Designing a minibinder against 3-oxoadipate CoA-transferase subunit A

The chemical problem at this site was a mixed surface: aromatic and aliphatic side chains lay among charges of both signs and exposed backbone groups. A binder had to cover the greasy parts without stranding the polar ones. The target was subunit A of a bacterial 3-oxoadipate CoA-transferase, and the binder was a helical protein of 66 residues.

Target sequence: MSSKLKSVREAVEMIPDGASILINGFYQQGAPEDIINEILAQKKKDLTLYNNDAGEEFVGLGKLIYAGLVKKLVCSWCGLNPLLPKLVEQGKIELELNPQGTFVERIRAGGYGLGGILTPTGLGTIVEEKGWGKRVNLGGKDMLYHEPIRADFCILEAYEADWVGNLIFRRTQRCFGPAMATAADVVIASVNTPIQPIGALEPDHIMVPGQLVDVLVQRR

Starting binder: SEFAREIRRAFIDLAVGAKEQGASEEELKKAQKYYEKYFTKPEDKARLKEIAEKVISGDPEWEALR

Backbone model:
């Protein structure tokens, strides 16, 4: 019956050291704090994280960075986390920056099985200089090629869910969640409200179909 | 109290990891003050302060407070 339901402890036990993880959230909205706290408690180290930003020092994925559990961060912006530049300088964390549109489209490409993206965005910038995008000339037009993003895991916070794993987000909580859910081998969702019976959710409001969700965690 | 325990454990795990990465005393105290926002009772805030001081000084007694 409820084969997708796990405790947060059981869900995070599935995540090995060295895992890659897509973490939904924008700024401070939509990050699954209970899952993140459990990753911290189980000391899952050498992580590669994909998130829009680096969070803040003491919330969301910023906690994982501050605690030294992150080997590599791929994000679009990191200005609110003052520890990150220091850690990058010390060689303790590898940072890859993407323009935000590039970041999201790389995830979509990974979810759709596409070979990556081509965009003029980032030409002549640090994105090119660091080798994060590779210059390609197509028909006389220079573009940056970026590989698709896929991860071992995706972790999400959802407002509502049913037992088959259909998810509804609340406004800004959605962020990149639907795209990220397509781009991971295992999708773990922490649900804010009591998980509902099959058929209880309004079909037109479902934003992630249950076929994409592997594990449900009931937020306490 | 279950919520308080979760927040306390998250703070401890964060502070210990951060210290191992070379976080300064000022940074750890900043984290402590941030986490005090989750509490209204003076005794809960005092416990966070006690934990932070033990982590900063290298006193392993913070393990018992987790």
């Amino acid at each position: 019956m409820s084969s997708k339901l796990k405790s947060v402890r059981e869900a995070v036990e599935m995540i090995p050291d060295g895992a890659s993880i897509l973490i939904n959230g924008f700024y401070q909205q939509g990050a699954p704090e209970d899952i993140i706290n459990e990753i911290l408690a189980q000391k899952k180290k050498d992580l590669t994280l994909y998130n829009n930003d680096a969070g803040e020092e003491f919330v969301g994925l910023g906690k994982l960075i501050y605690a030294g559990l992150v080997k590599k961060l791929v994000c679009s912006w990191c200005g609110l986390n003052p520890l990150l530049p220091k850690l990058v300088e010390q060689g303790k964390i590898e940072l890859e920056l993407n323009p935000q549109g590039t970041f999201v489209e790389r995830i979509r490409a990974g979810g759709y099985g596409l070979g990556g993206i081509l965009t003029p965005t980032g030409l002549g910038t640090i994105v090119e200089e660091k080798g994060w995008g590779k210059r390609v000339n197509l028909g006389g037009k220079d573009m940056l090629y970026h590989e698709p993003i896929r991860a071992d895991f995706c972790i999400l916070e959802a407002y509502e869910a049913d037992w088959v794993g259909n998810l509804i987000f609340r406004r800004t909580q959605r962020c990149f969640g639907p795209a990220m859910a397509t781009a991971a081998d295992v999708v773990i969702a922490s649900v804010n409200t009591p998980i509902q019976p099959i058929g209880a959710l309004e079909p037109d409001h479902i934003m992630v179909p249950g076929q994409l969700v592997d594990v449900l965690v009931q937020r306490r | 109290s279950e919520f308080a325990r979760e927040i306390r454990r998250a703070f401890i795990d964060l502070a210990v990891g951060a210290k191992e990465q070379g976080a300064s005393e000022e940074e750890l105290k900043k984290a402590q003050k941030y986490y005090e926002k989750y509490f209204t009772k003076p005794e809960d805030k005092a416990r966070l302060k006690e934990i932070a001081e033990k982590v900063i000084s290298g006193d392993p007694e913070w393990e018992a407070l987790r």

Every structure and every effect on binding was computed, and none was measured. Each candidate was made from the best design so far, called the parent, and compared with it. Edits always refer to binder residues.

1. A31M/R66Y changed an alanine in the second helix that lay against target F58, and the binder's terminal arginine, which grazed target A41. The pair was predicted to underperform the parent. No reliable pose emerged. Methionine may have crowded F58, though either edit could have been responsible.

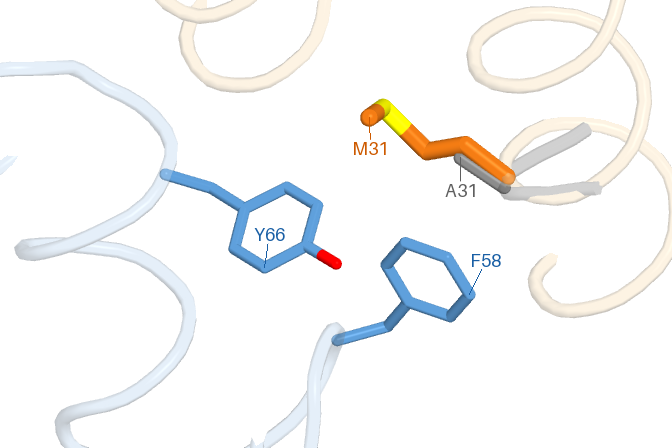
A31M with target F58 and Y66, with the old side chain gray, the new one orange and target residues blue. In every panel, a dashed line is a polar contact in that particular model; the discussion ignores those that don't recur across predictions.

2. Y34E replaced a second-helix tyrosine that rested on target F58 and V59. The mutant was expected to bind far more avidly, and it became the parent. Glutamate kept only F58, while binder F3, A10 and D13 gained contacts with target R220, N37 and K43, respectively, and two backbone hydrogen bonds elsewhere disappeared. Removing the ring perhaps let the binder seat itself better.

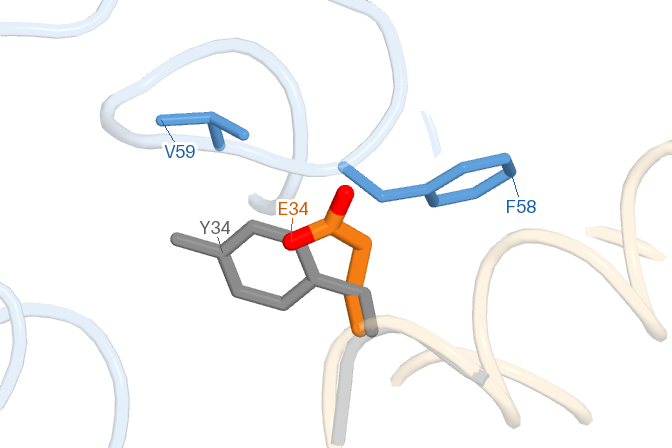
Y34E with target F58 and V59, the old binder laid onto the new pose.

3. A18M/Q21L altered the first helix, where A18 nestled against target Y66, backbone bonded to backbone, and Q21 hydrogen-bonded to the target's I65 backbone while touching G68 and L87. This yielded a far weaker predicted grip, with no dependable pose. Methionine may have been too large, and leucine could not supply glutamine's hydrogen bond.

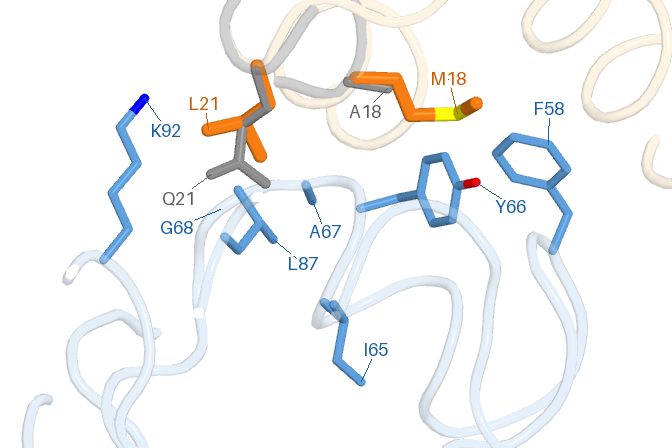
A18M/Q21L laid onto the parent's pose, with target I65, Y66, G68 and L87.

4. E34H put a ring where glutamate touched target F58. Given this edit, the binder was predicted to bind much worse, and it could not be placed with confidence. Since tyrosine had also trailed glutamate, this position seemed to disfavor rings or to prefer a negative charge.

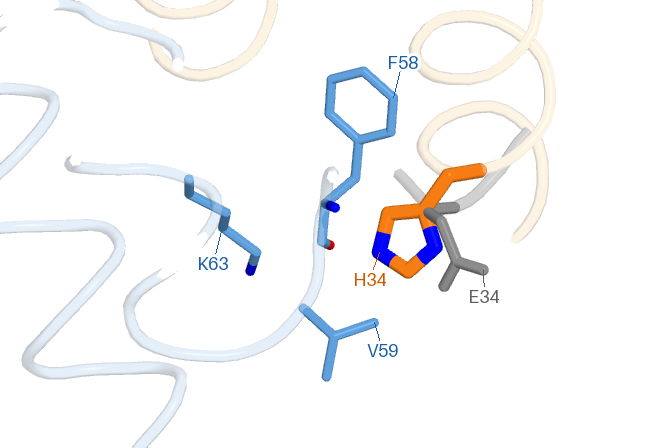
E34H with target F58, V59 and K63.

5. K30E/Y38N changed two second-helix residues: K30 lay on target F58 and formed a salt bridge with E57, and Y38 hydrogen-bonded to target N37. In the prediction, the pair fell far behind the parent, without a trustworthy pose. Glutamate may have repelled E57, or asparagine may have been too short to reach N37.

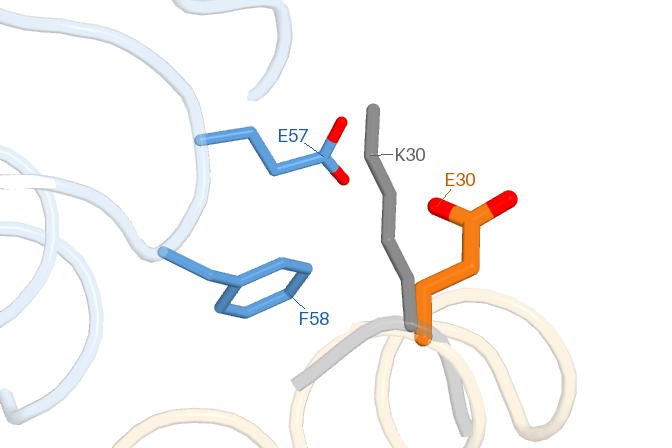
K30E with target E57 and F58.

6. R9K/D13N edited the first helix, where binder R9 skimmed target A41, and D13 touched target L40 and paired with K43. The mutant was expected to bind much more avidly, and it became the parent. K9 settled against A41, and N13 hydrogen-bonded to the backbone of L40 and A41 while still touching K43, although binder R66 lost its bond to A41. Unlike aspartate, asparagine can donate hydrogen bonds to backbone carbonyls, which plausibly helped, but the edits were not tested separately.

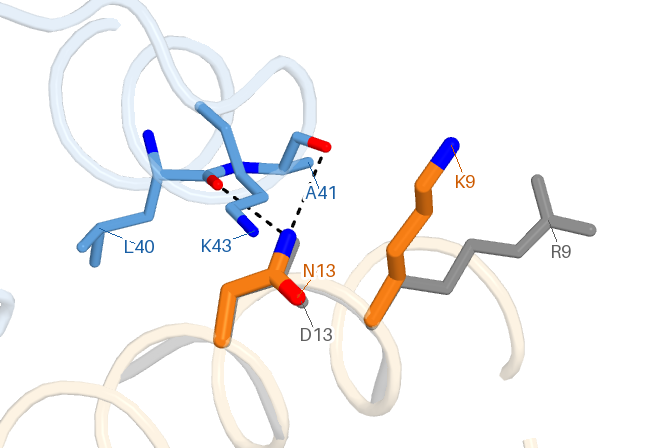
R9K/D13N with target L40, A41 and K43.

7. N13Y replaced the amide that bonded to the backbone of target L40 and A41. It yielded a less firm modelled grip than the parent's. Tyrosine touched L40, A41 and K43 but made neither hydrogen bond, suggesting that packing could not make up for them.

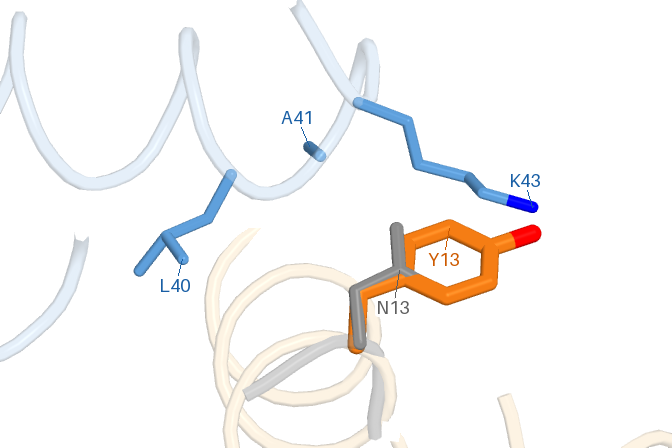
N13Y with target L40, A41 and K43.

8. E27Q/I51L changed a second-helix glutamate that touched target F58, hydrogen-bonded to Y66 and sat near the like-charged E57, along with a third-helix isoleucine that made no lasting target contact. With these edits, predicted binding was about the same, so the parent stayed. Q27 hydrogen-bonded to both E57 and Y66, and L51 remained off the interface. The repulsion had apparently cost little.

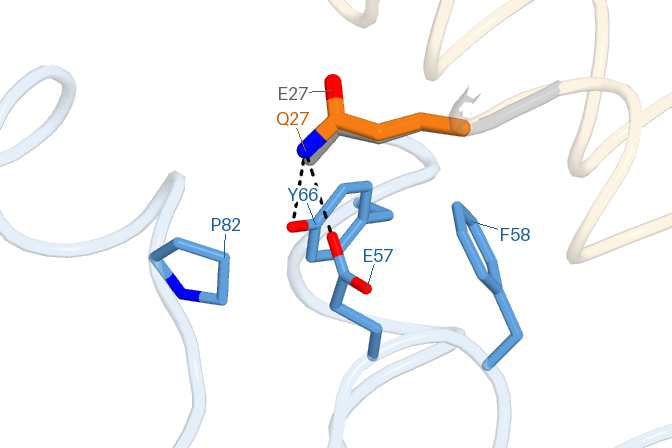
E27Q with target E57, F58 and Y66.

9. K9P/Y35E replaced the lysine resting on target A41 and a second-helix tyrosine that both packed against and hydrogen-bonded to target N37 and K63. The pair was predicted to underperform the parent badly, and no credible pose was found. Proline may have disrupted the first helix, and glutamate lacked tyrosine's broad face.

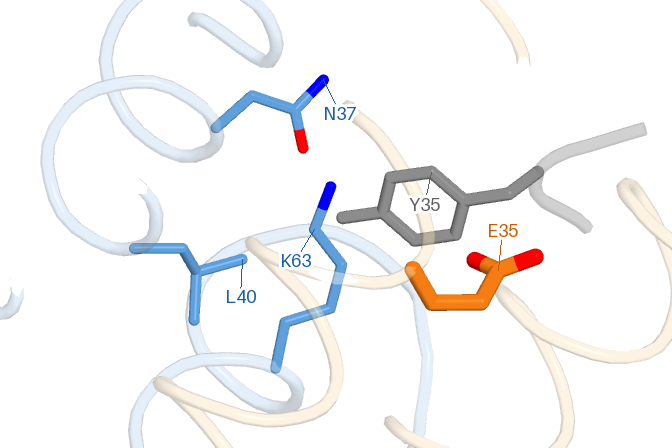
Y35E laid onto the parent's pose, with target N37, L40 and K63.

10. A10L/E34A enlarged a first-helix alanine lying against target N37 and trimmed the glutamate that now only brushed target F58. The mutant was expected to bind far less avidly. L10 reached target L40 and A41 as well as N37, and A34 touched F58, but binder E2 and E6 lost their salt bridges to target R9. Leucine may have wedged the helix aside, although losing E34 could also have mattered.

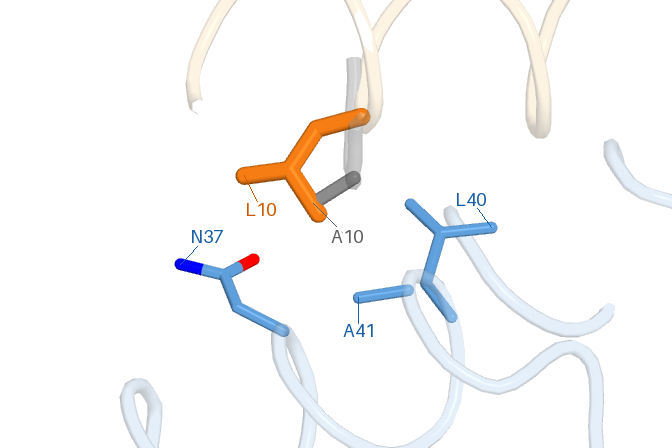
A10L with target N37, L40 and A41.

11. R5K/A10M changed a first-helix arginine with no persistent target contact and, again, the alanine against target N37. The computed grip was much weaker than the parent's. K5 stayed clear of the target and M10 added A41, but salt bridges from binder E2 to target R9 and from binder E6 to target R220 vanished, as did binder K9's contact with A41. Bulk at position 10 was again a plausible cause.

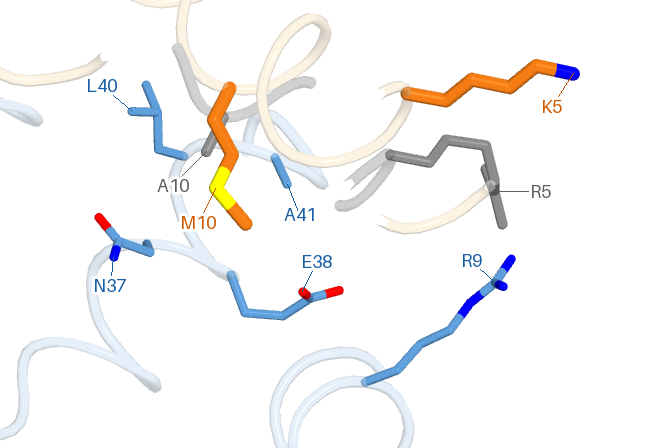
R5K/A10M with target R9, N37, L40 and A41.

12. Q21Y replaced the glutamine that hydrogen-bonded to the backbone of target I65 and Y66 and touched G68 and L87. Given this edit, the binder was predicted to bind worse. The ring lay against target G68, L87 and K92 without those bonds, and binder A23 and E27 lost interactions with Y66. The amide probably helped anchor this end of the helix.

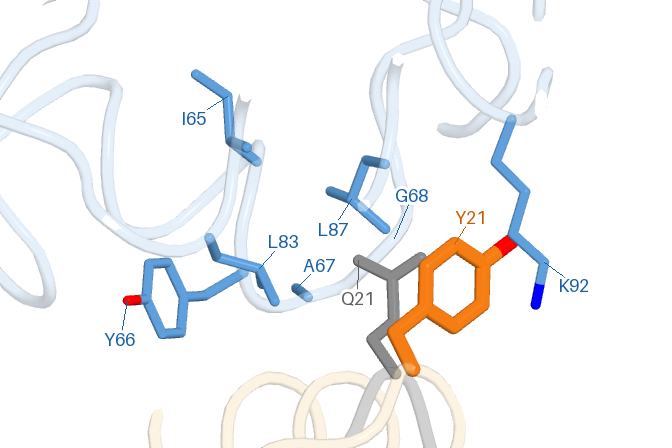
Q21Y with target I65, Y66, G68, L87 and K92.

13. E27G/K30S removed the glutamate touching target F58 and Y66 and the lysine paired with target E57. The pair was predicted to roughly match the parent, which was kept. G27 barely reached the target and S30 made no stable contact, while binder A18 and L28 now met F58. The salt bridge looked dispensable here, perhaps because the nearby repulsion left with it.

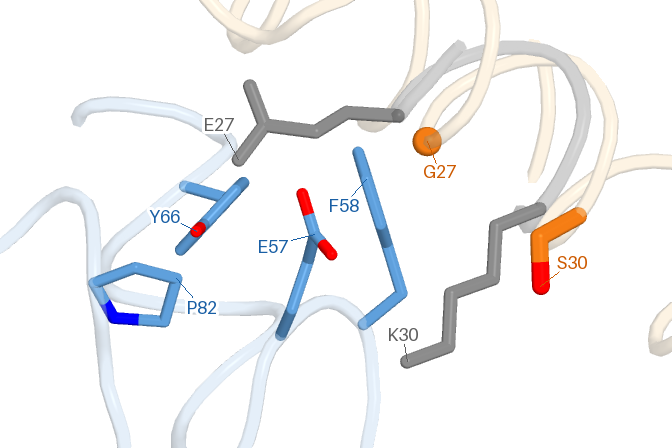
E27G/K30S with target E57, F58 and Y66.

14. E27Q alone neutralized the glutamate that sat beside target E57 and touched F58 and Y66. The mutant was expected to bind about as avidly as the parent, and was not carried forward. Glutamine again hydrogen-bonded to E57 and Y66, suggesting that better charge matching mattered little here.

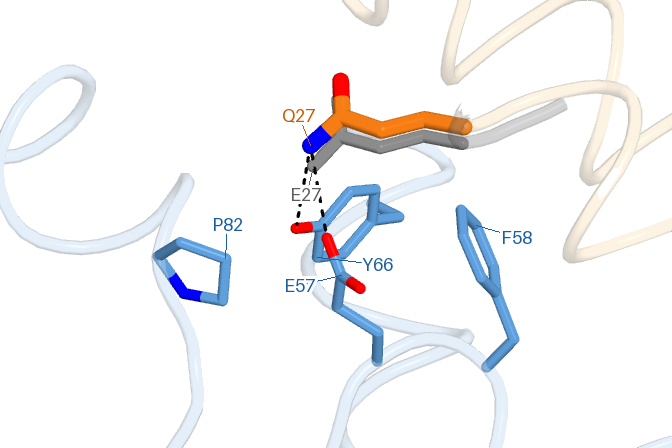
E27Q with target E57, F58 and Y66.

15. N13L put a similarly sized hydrocarbon in place of the amide bonded to the target's L40 and A41 backbone. It yielded a far looser predicted grip. Leucine touched both residues without hydrogen bonding, and binder E2 and E6 lost their bridges to target R9. As with tyrosine, the missing amide was the likely cause.

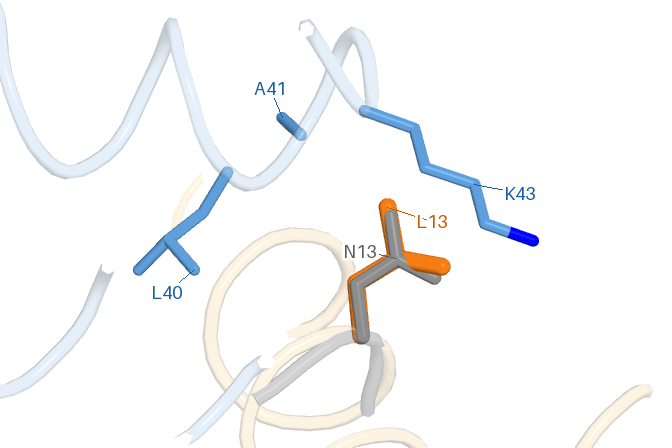
N13L with target L40, A41 and K43.

16. Y35D/Y38W replaced both tyrosines that hydrogen-bonded to target N37, the first of which also engaged K63. With these edits, the binder was predicted to bind much worse. D35 formed a salt bridge with K63 and W38 lay against target E33, but neither held N37. The new charge pair seemingly could not replace the tyrosines' packing and hydrogen bonds.

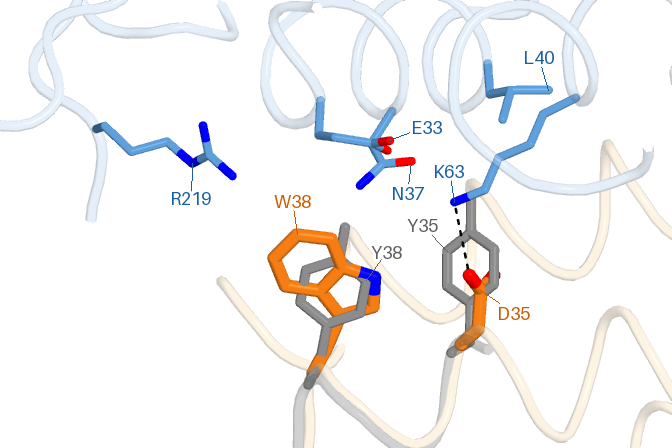
Y35D/Y38W with target E33, N37 and K63.

17. E6A/Y38W removed a first-helix glutamate that bridged target R9 and R220, though close to target E38, and the tyrosine bonded to target N37. The pair was predicted to underperform the parent. A6 only grazed target E38 and A41, while W38 touched target E33, D34 and R219. Either the lost salt bridges or the lost hydrogen bond could have explained the decline.

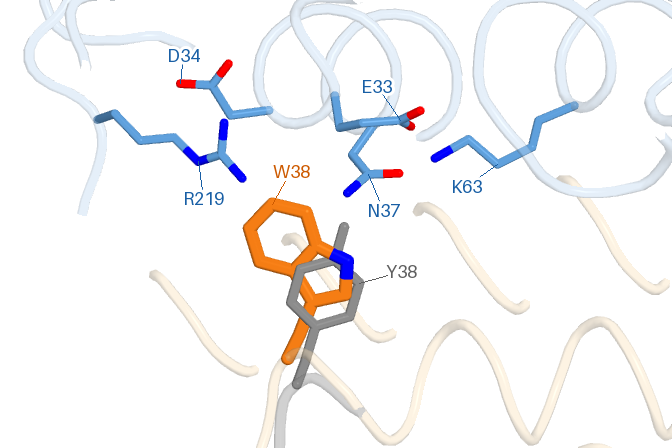
Y38W with target E33, D34, N37 and R219.

18. A10Q/A18L enlarged the alanines lying against target N37 and Y66, respectively. The mutant was expected to bind far less avidly, and no convincing pose emerged. Crowding at either close approach would fit the earlier results at these positions.

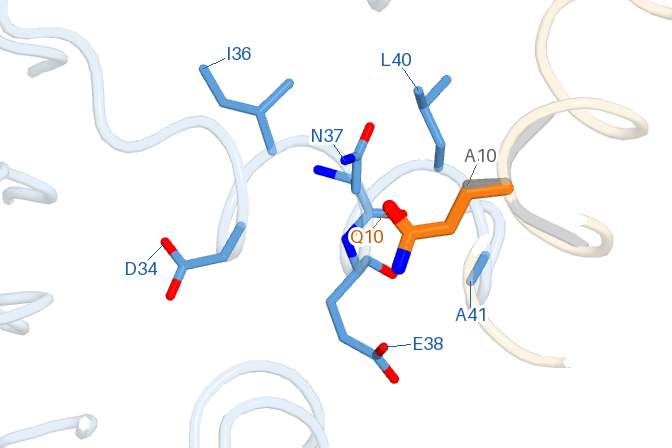
A10Q laid onto the parent's pose, with target N37, L40 and A41.

The best design overall was candidate 6, carrying R9K/D13N/Y34E. It was predicted to bind far better than the starting binder, with a confidently modelled interface.

Final binder: SEFAREIRKAFINLAVGAKEQGASEEELKKAQKEYEKYFTKPEDKARLKEIAEKVISGDPEWEALR

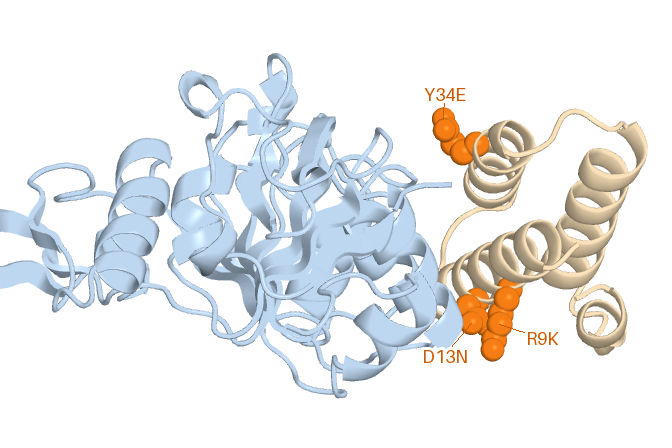
The final complex, with the target pale blue, the binder pale orange and side chains that differ from the start as orange spheres.

The predictions favored a binder that combined close packing with well-placed hydrogen bonds. Binder L14 lay among target L40, F58, K63, Y66 and A67, though it was never varied. Amides at binder positions 13 and 21 bonded to the target's backbone, and both outperformed every hydrophobic or aromatic replacement. Binder position 34 did best with glutamate, and rings there fared far worse.

Evidence from paired edits, and therefore less certain, favored lysine at binder position 9, alanines at 10, 18 and 31, tyrosines at 35 and 38 facing target N37, and glutamate at 6 facing the target's arginines. Positions 27 and 30 tolerated being trimmed together. The predictions argued against adding bulk where the helices approached the target closely, placing proline in the first helix, setting an acid at position 30 opposite target E57, and trading backbone hydrogen bonds for greasy contact.